Side-chain changes in a nanobody designed against Acetobacter GrlR

The starting design was a nanobody that sat across the beta strands of GrlR, a negative regulator of type III secretion, from Acetobacter, using its CDR loops and part of its framework. Nothing was measured in a lab: the structures and the effect of each change were all computed predictions. Residues are numbered sequentially along each chain, not by an antibody scheme.

Target: MHMEDGLYAVNFSTANDSGSGVFYVRNNIIRGGDSGMAYFGSYSEDQNGNILGVLRISTHDSSVTSVFGPQAKDFDLIVKGQHNSGNLNLTAIAPDLGNASMKITGRRLLG

Starting nanobody: EVQLVESGGGLVQAGGSLRLSCVASGITLSKRALAWYRQPPGNERDWVATIYKKLELYADSVKGRFTVSRDNAKNTLYLQMNSLEPEDTATYYCWDMNEGIWGQGTLVTVSS

In CDR2, Tyr52 hydrogen bonded to target Asp76 and lay against Ile78 and Pro95, a nonpolar patch it shared with binder Leu55, while binder Lys53 formed a salt bridge with target Asp96. Ala33 of CDR1 rested on target Val54. In CDR3, Trp95 covered target Tyr43, Ser44 and Leu52, and Met97 stretched over target Leu52, Gly53 and Val54. Framework residues Tyr37 and Trp47 also met target Leu52. Each mutant was made from, and compared with, the best design so far, called the baseline.

The first mutant combined Tyr52 to Pro, Leu57 to Ile and Met97 to Phe, and its predicted affinity was much lower. No reliable pose emerged. Proline cannot supply tyrosine's hydrogen bond to target Asp76, and a rigid phenyl ring may fit over target Gly53 less well than flexible methionine, but the effects could not be separated.

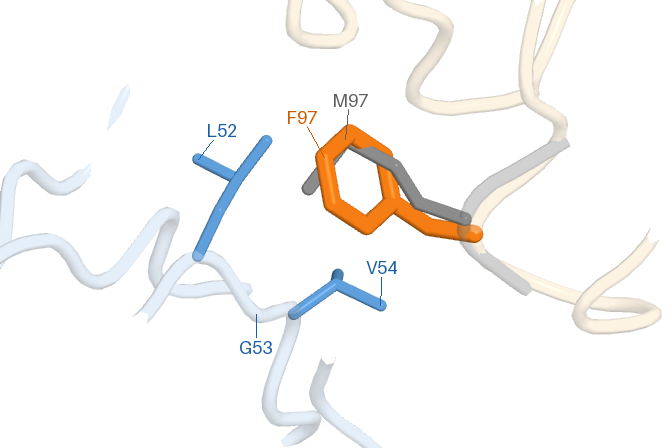
Met97 to Phe laid onto the earlier pose near target Leu52, Gly53 and Val54, with the old side chain gray, the new one orange and target residues blue. The close-ups each come from a single predicted structure, whose polar contacts are dashed; the text counts only contacts that most of the models share.

Changing Tyr52 to Ser, Lys53 to Ile and Leu55 to Val left predicted binding essentially unchanged, and the baseline was kept. The nanobody sat differently, with Ser52 on target Val54, Val55 on target Ile78 and Ile53 making no lasting contact. The new arrangement may have compensated for losing the polar links to target Asp76 and Asp96.

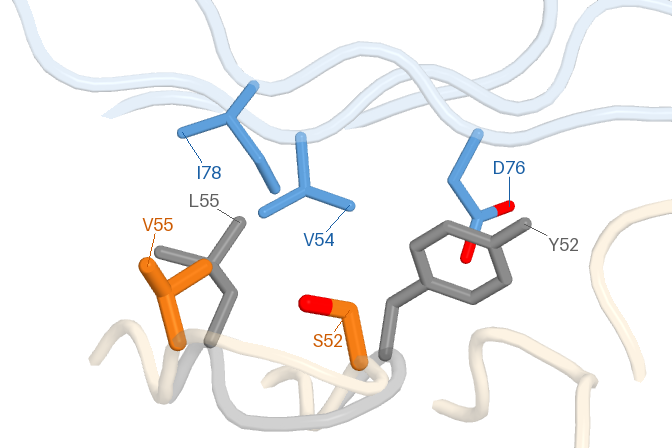
Tyr52 to Ser and Leu55 to Val near target Val54, Asp76 and Ile78, with the old binder laid onto the new pose.

Lys53 to Asp, on its own, was predicted to be damaging. Lysine had paired with target Asp96, and the mutant could not be placed with confidence. A likely reason is that it put a negative charge beside an acidic part of the target.

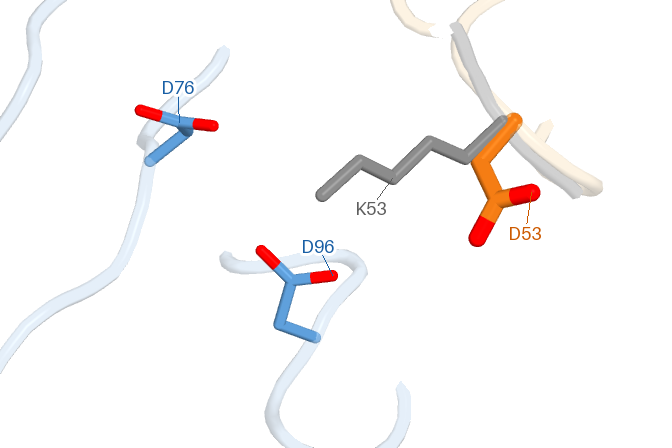
Lys53 to Asp laid onto the earlier pose beside target Asp76 and Asp96.

Thr50 to Leu, Tyr52 to Leu and Leu55 to Arg were together expected to reduce affinity. The binding mode became uncertain. Leucine cannot hydrogen bond to target Asp76 as tyrosine had, and arginine would bring a charge to the nonpolar surface of target Ile78 and Pro95, so either may have contributed.

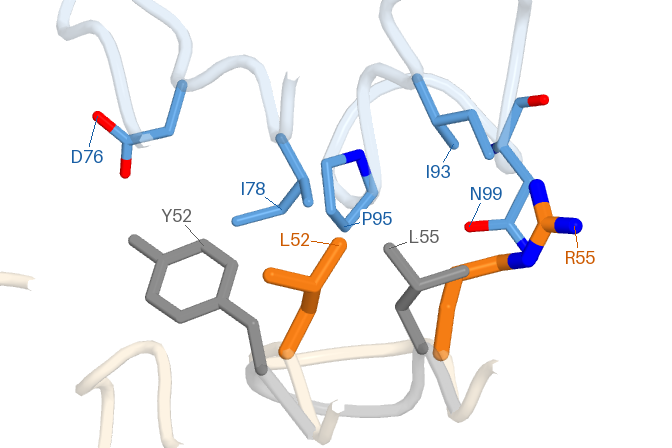
Tyr52 to Leu and Leu55 to Arg on the earlier pose, near target Asp76, Ile78 and Pro95.

With Thr50 to Asp, Tyr52 to Leu and Asn98 to Val, predicted binding was sharply reduced. Thr50 had only brushed target Leu52 and Ile78, and Asn98 had been similarly peripheral. Without a dependable pose, I can only infer that a carboxylate near those hydrocarbon side chains added to the cost of removing the tyrosine.

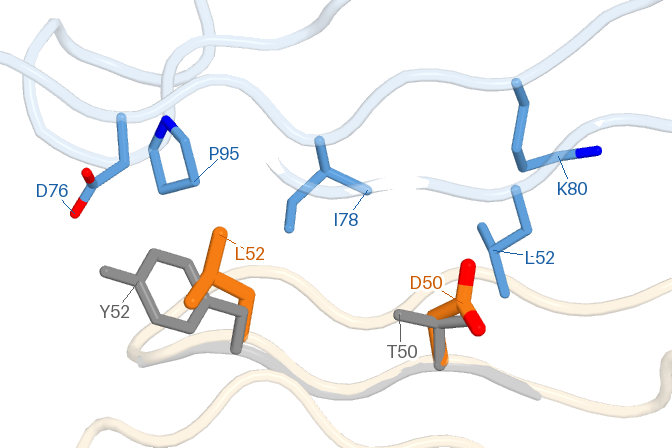
Tyr52 to Leu and Thr50 to Asp on the earlier pose, near target Leu52, Asp76 and Ile78.

Leu55 to Ala lowered predicted affinity and left the nanobody's placement in doubt. Leucine had reached target Ile78 and Pro95, and a lone methyl group is probably too short to cover that patch.

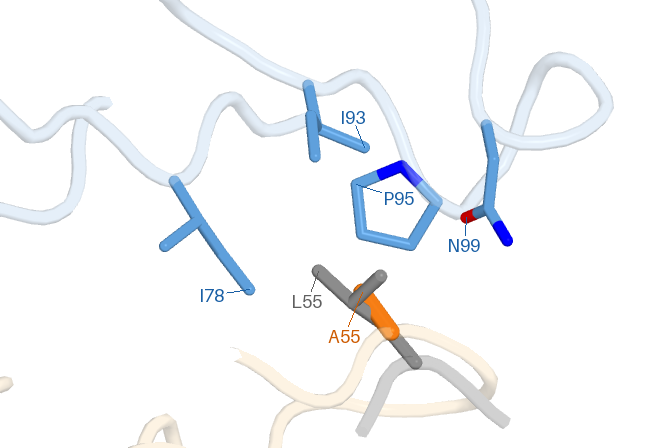
Leu55 to Ala with target Ile78, Ile93, Pro95 and Asn99.

For Tyr52 to Arg, predicted affinity was lower. Yet the arginine still lay against target Ile78 and Pro95, and it formed salt bridges with Asp76 and Asp96, so the contacts do not readily explain the result. Perhaps the flat ring suited the nonpolar surface better, and the ion pairs did not repay the cost of stripping water from the charges.

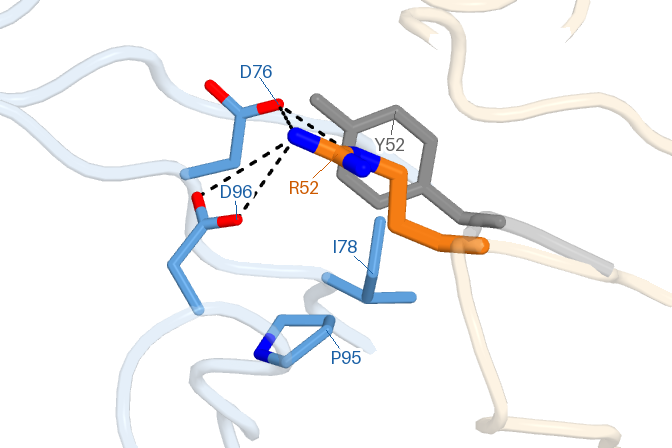
Tyr52 to Arg with target Asp76, Ile78, Pro95 and Asp96.

Leu55 to Val, this time alone, was expected to reduce affinity. Valine touched target Ile78 and Pro95 just as leucine had, so any difference was subtler than a lost partner. Being shorter and branched close to the backbone, it may have fitted less snugly.

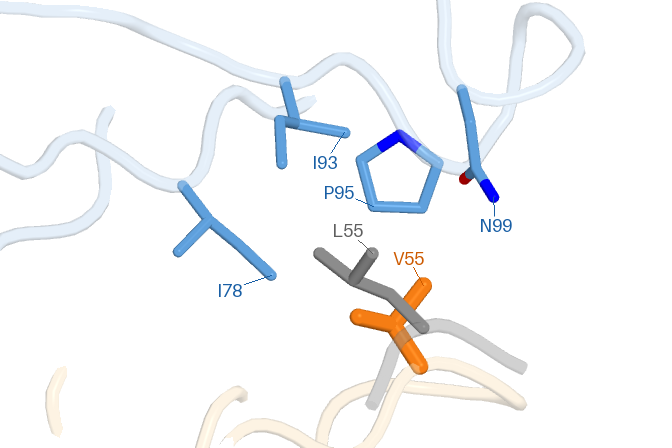
Leu55 to Val with target Ile78, Ile93, Pro95 and Asn99.

Thr50 to Arg was predicted to be severely damaging, and no convincing complex was found. Threonine had only grazed target Leu52 and Ile78, but a light contact does not imply spare room. A long, charged side chain probably could not be housed against those nonpolar residues.

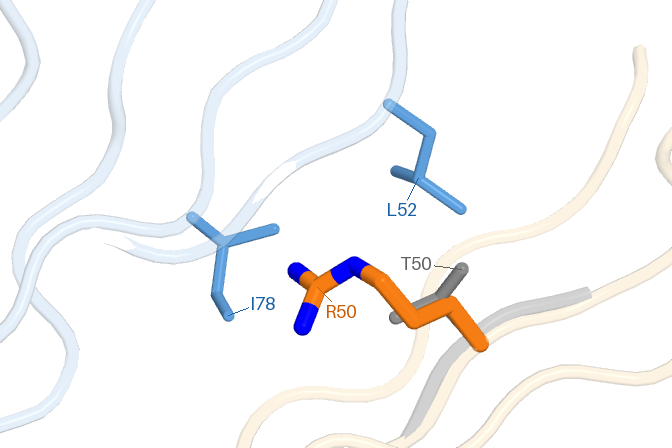
Thr50 to Arg laid onto the earlier pose by target Leu52 and Ile78.

A mutant carrying Ala33 to Trp, Leu55 to Phe and Leu57 to Arg had far lower predicted affinity. Each change added bulk, facing target Val54, Ile78 or Lys80. Crowding is a reasonable guess, though the pose was too uncertain to locate a clash.

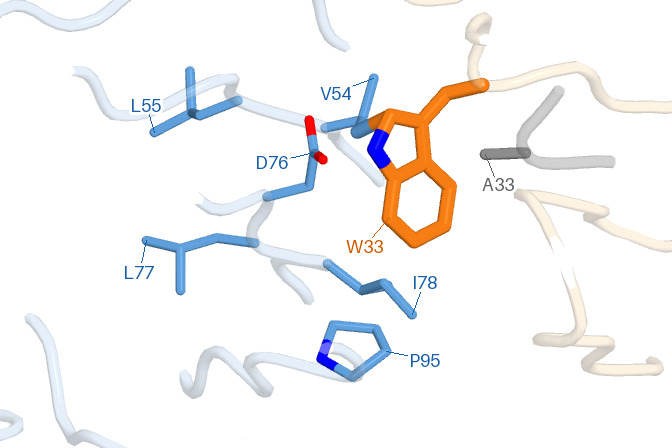
Ala33 to Trp near target Val54, Asp76, Ile78 and Pro95.

Ala33 to Thr reduced predicted binding and gave no trustworthy pose. Alanine's methyl group had sat directly on target Val54, where threonine's extra branch and hydroxyl may have been hard to accommodate.

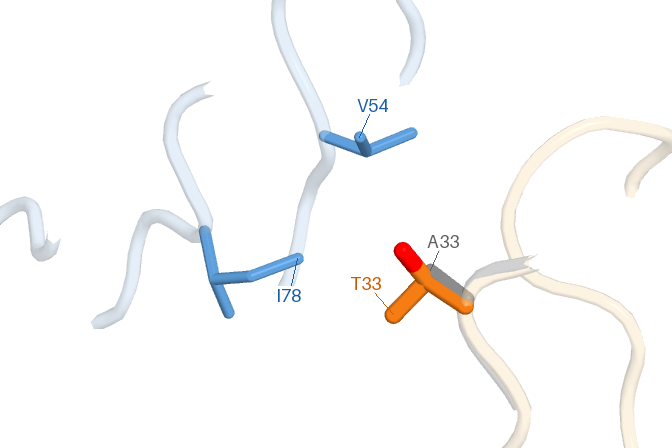
Ala33 to Thr laid onto the earlier pose by target Val54 and Ile78.

The combination of Tyr52 to Trp, Leu55 to Pro and Asn98 to Gly was expected to reduce affinity greatly. Its binding mode was unresolved. Both residues covering target Ile78 and Pro95 had been replaced, the hydroxyl facing target Asp76 was gone, and proline may also have distorted CDR2.

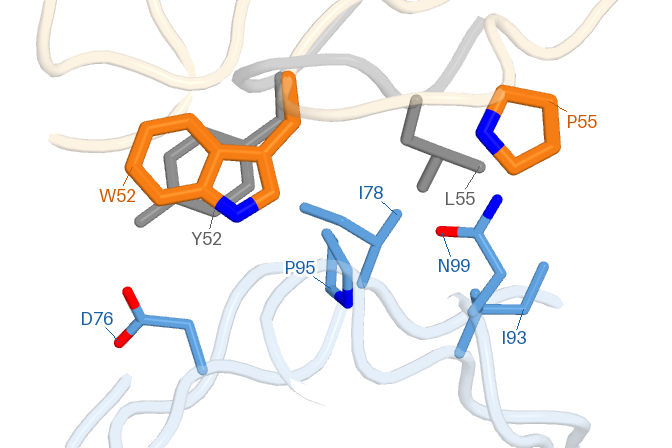
Tyr52 to Trp and Leu55 to Pro on the earlier pose, near target Asp76, Ile78 and Pro95.

Ala33 to Arg was predicted to be tolerated, with no gain to carry forward. The nanobody adopted another pose, in which the arginine gave up alanine's contact with target Val54, formed a salt bridge with Asp76 and lay against the like-charged Arg56. Attraction and repulsion may have offset each other. Since the binder moved, this did not show that a large residue fitted the original pose.

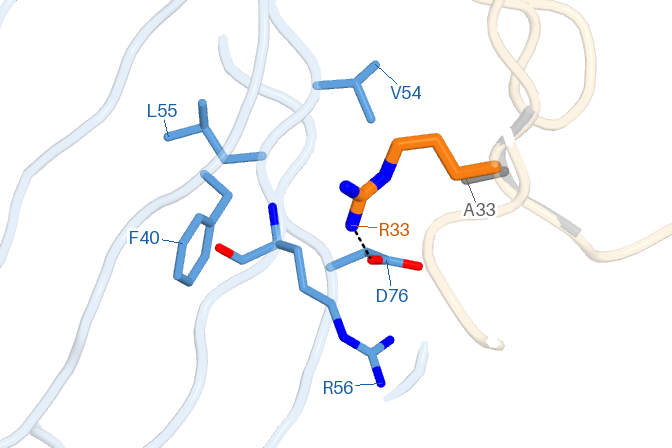
Ala33 to Arg near target Val54, Arg56 and Asp76, with the old binder laid onto the new pose.

Glu99 to Ser, in CDR3, was predicted to be advantageous and became the baseline. Neither side chain held a steady contact with the target, so direct interactions do not account for it. Removing a negative charge might have eased longer-range repulsion from the target's acidic residues, or altered the loop's preferred shape.

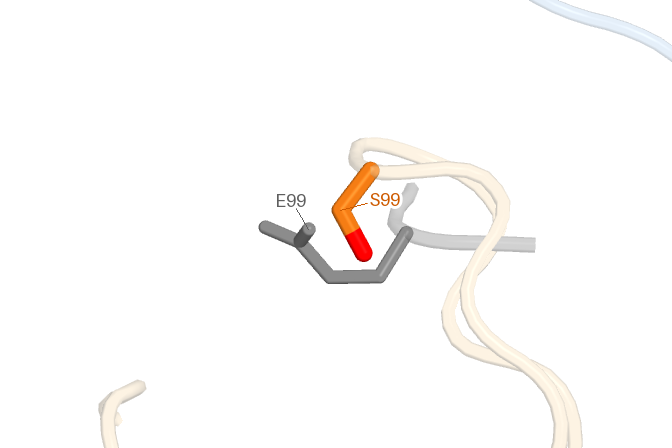
Glu99 to Ser, with no target residue near enough to be drawn.

On that background, Gly100 to Asn raised predicted affinity and was kept. Glycine had made no lasting contact, whereas asparagine rested on target Ile29 and Ser42. The added side chain seems to have extended the interface beside the spot where binder Met97 made a backbone hydrogen bond to target Ser42.

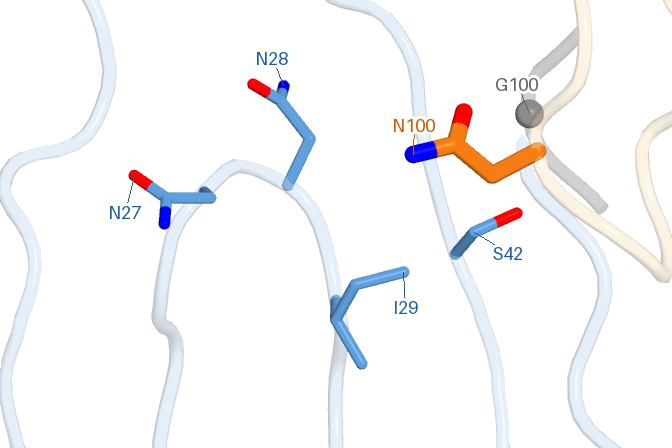
Gly100 to Asn with target Asn27, Asn28, Ile29 and Ser42.

Thr50 to Asn, Tyr52 to Trp and Leu55 to Met together left predicted binding much reduced, with no credible pose. In the baseline, Tyr52 now hydrogen bonded to both target Asp76 and Asp96, and Leu55 rested on target Ile78. The larger indole probably could not reproduce the tyrosine's geometry, although the other changes may have shared the blame.

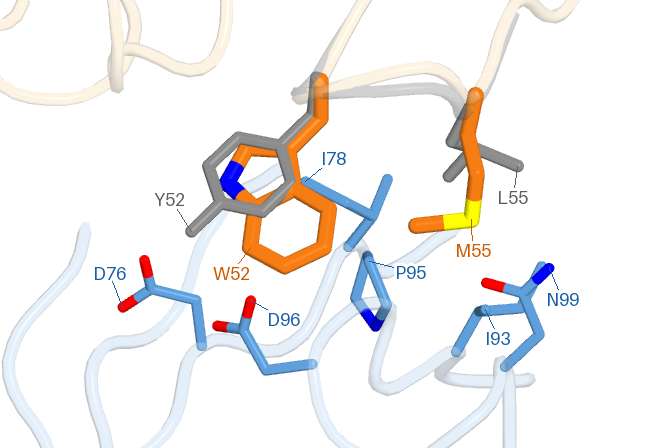
Tyr52 to Trp and Leu55 to Met on the earlier pose, near target Asp76, Ile78, Pro95 and Asp96.

Lys31 to Gly, Lys53 to Gly and Asn98 to His were together expected to enhance affinity, and all three entered the baseline. Where Asn98 had only skimmed target Val54, histidine lay against it and hydrogen bonded to target Arg56 and Asp76. An imidazole ring can both donate and accept hydrogen bonds, which suits such a mixed site. Gly31 came lightly against the same charged pair, binder Tyr52 gained packing on target Asp96, and binder Trp102 reached target Ser44. Gly53 gave up the salt bridge to target Asp96, which was evidently dispensable in this combination. Histidine offers the most visible explanation, but no mutant isolated it.

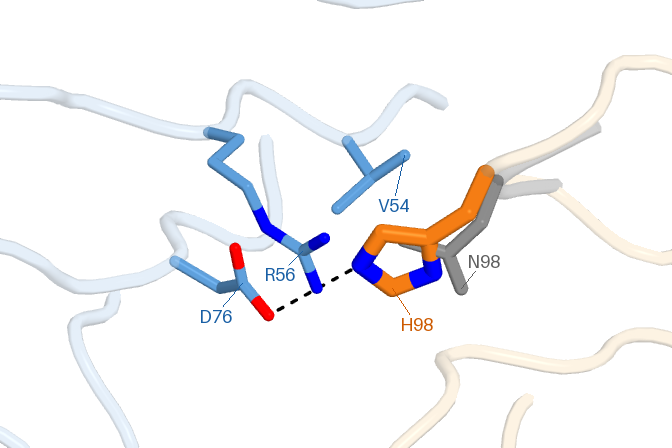
Asn98 to His with target Val54, Arg56 and Asp76.

Trp95 to Tyr gave lower predicted affinity and was not kept. Tryptophan had spanned target Tyr43 and Ser44, while the smaller ring reached only Ser44. Binder His98 gained a backbone hydrogen bond to target Ser42, but in the framework Tyr37 lost target Ser44, Trp47 lost target Leu52, and Glu44 lost its hydrogen bond to the backbone of target Gln47. The indole may therefore have helped seat the neighboring framework.

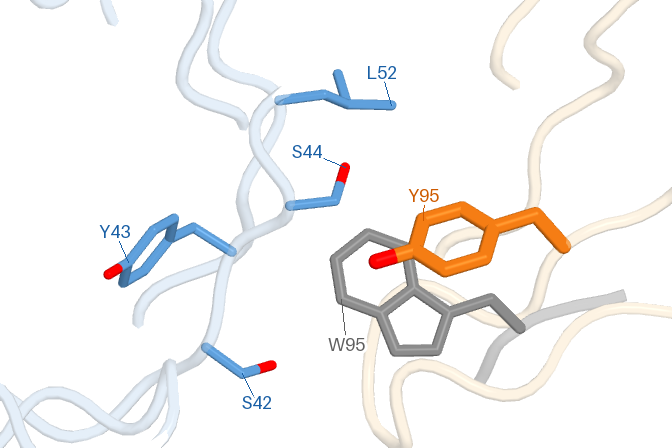
Trp95 to Tyr with target Ser42, Tyr43, Ser44 and Leu52.

The best design overall carried Lys31 to Gly, Lys53 to Gly, Asn98 to His, Glu99 to Ser and Gly100 to Asn. Its predicted affinity was far higher than that of the start, and its interface was modelled with confidence.

Final nanobody: EVQLVESGGGLVQAGGSLRLSCVASGITLSGRALAWYRQPPGNERDWVATIYGKLELYADSVKGRFTVSRDNAKNTLYLQMNSLEPEDTATYYCWDMHSNIWGQGTLVTVSS

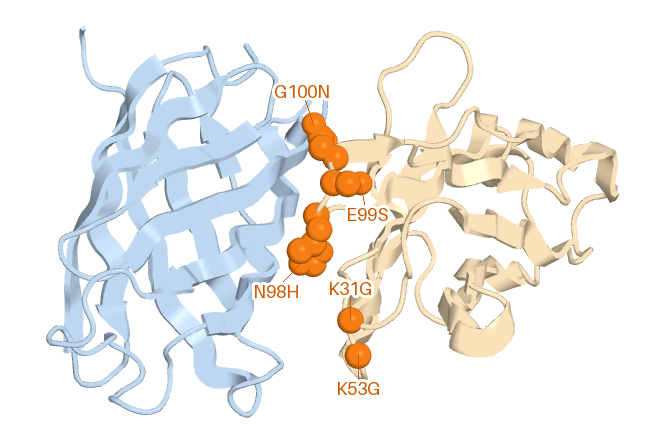
The whole final complex, with the target pale blue, the binder pale orange and side chains that differ from the start as orange spheres.

For this face of GrlR, the predictions favored a binder that covered target Leu52, Val54 and Ile78 with closely fitting nonpolar groups and offered hydrogen bonds to Arg56, Asp76 and Asp96. On the nanobody, that meant a small alanine at 33, tyrosine's ring and hydroxyl at 52, leucine's reach at 55 and a broad tryptophan at 95. Met97, Tyr37 and Trp47 also carried the interface, though none was tested alone. The predicted gains centered on CDR3: serine in place of glutamate at 99, asparagine at 100, and histidine at 98 in company with glycines at 31 and 53.

The predictions argued against aspartate at binder position 53, arginine at 50 or 52, threonine at 33, and smaller side chains at 55 or 95. Replacing several CDR2 residues at once was usually predicted to be damaging, and at best broke even in a different pose. Extra salt bridges were not enough to raise predicted affinity, which rose when the existing nonpolar core was kept and the loop residues around it were changed.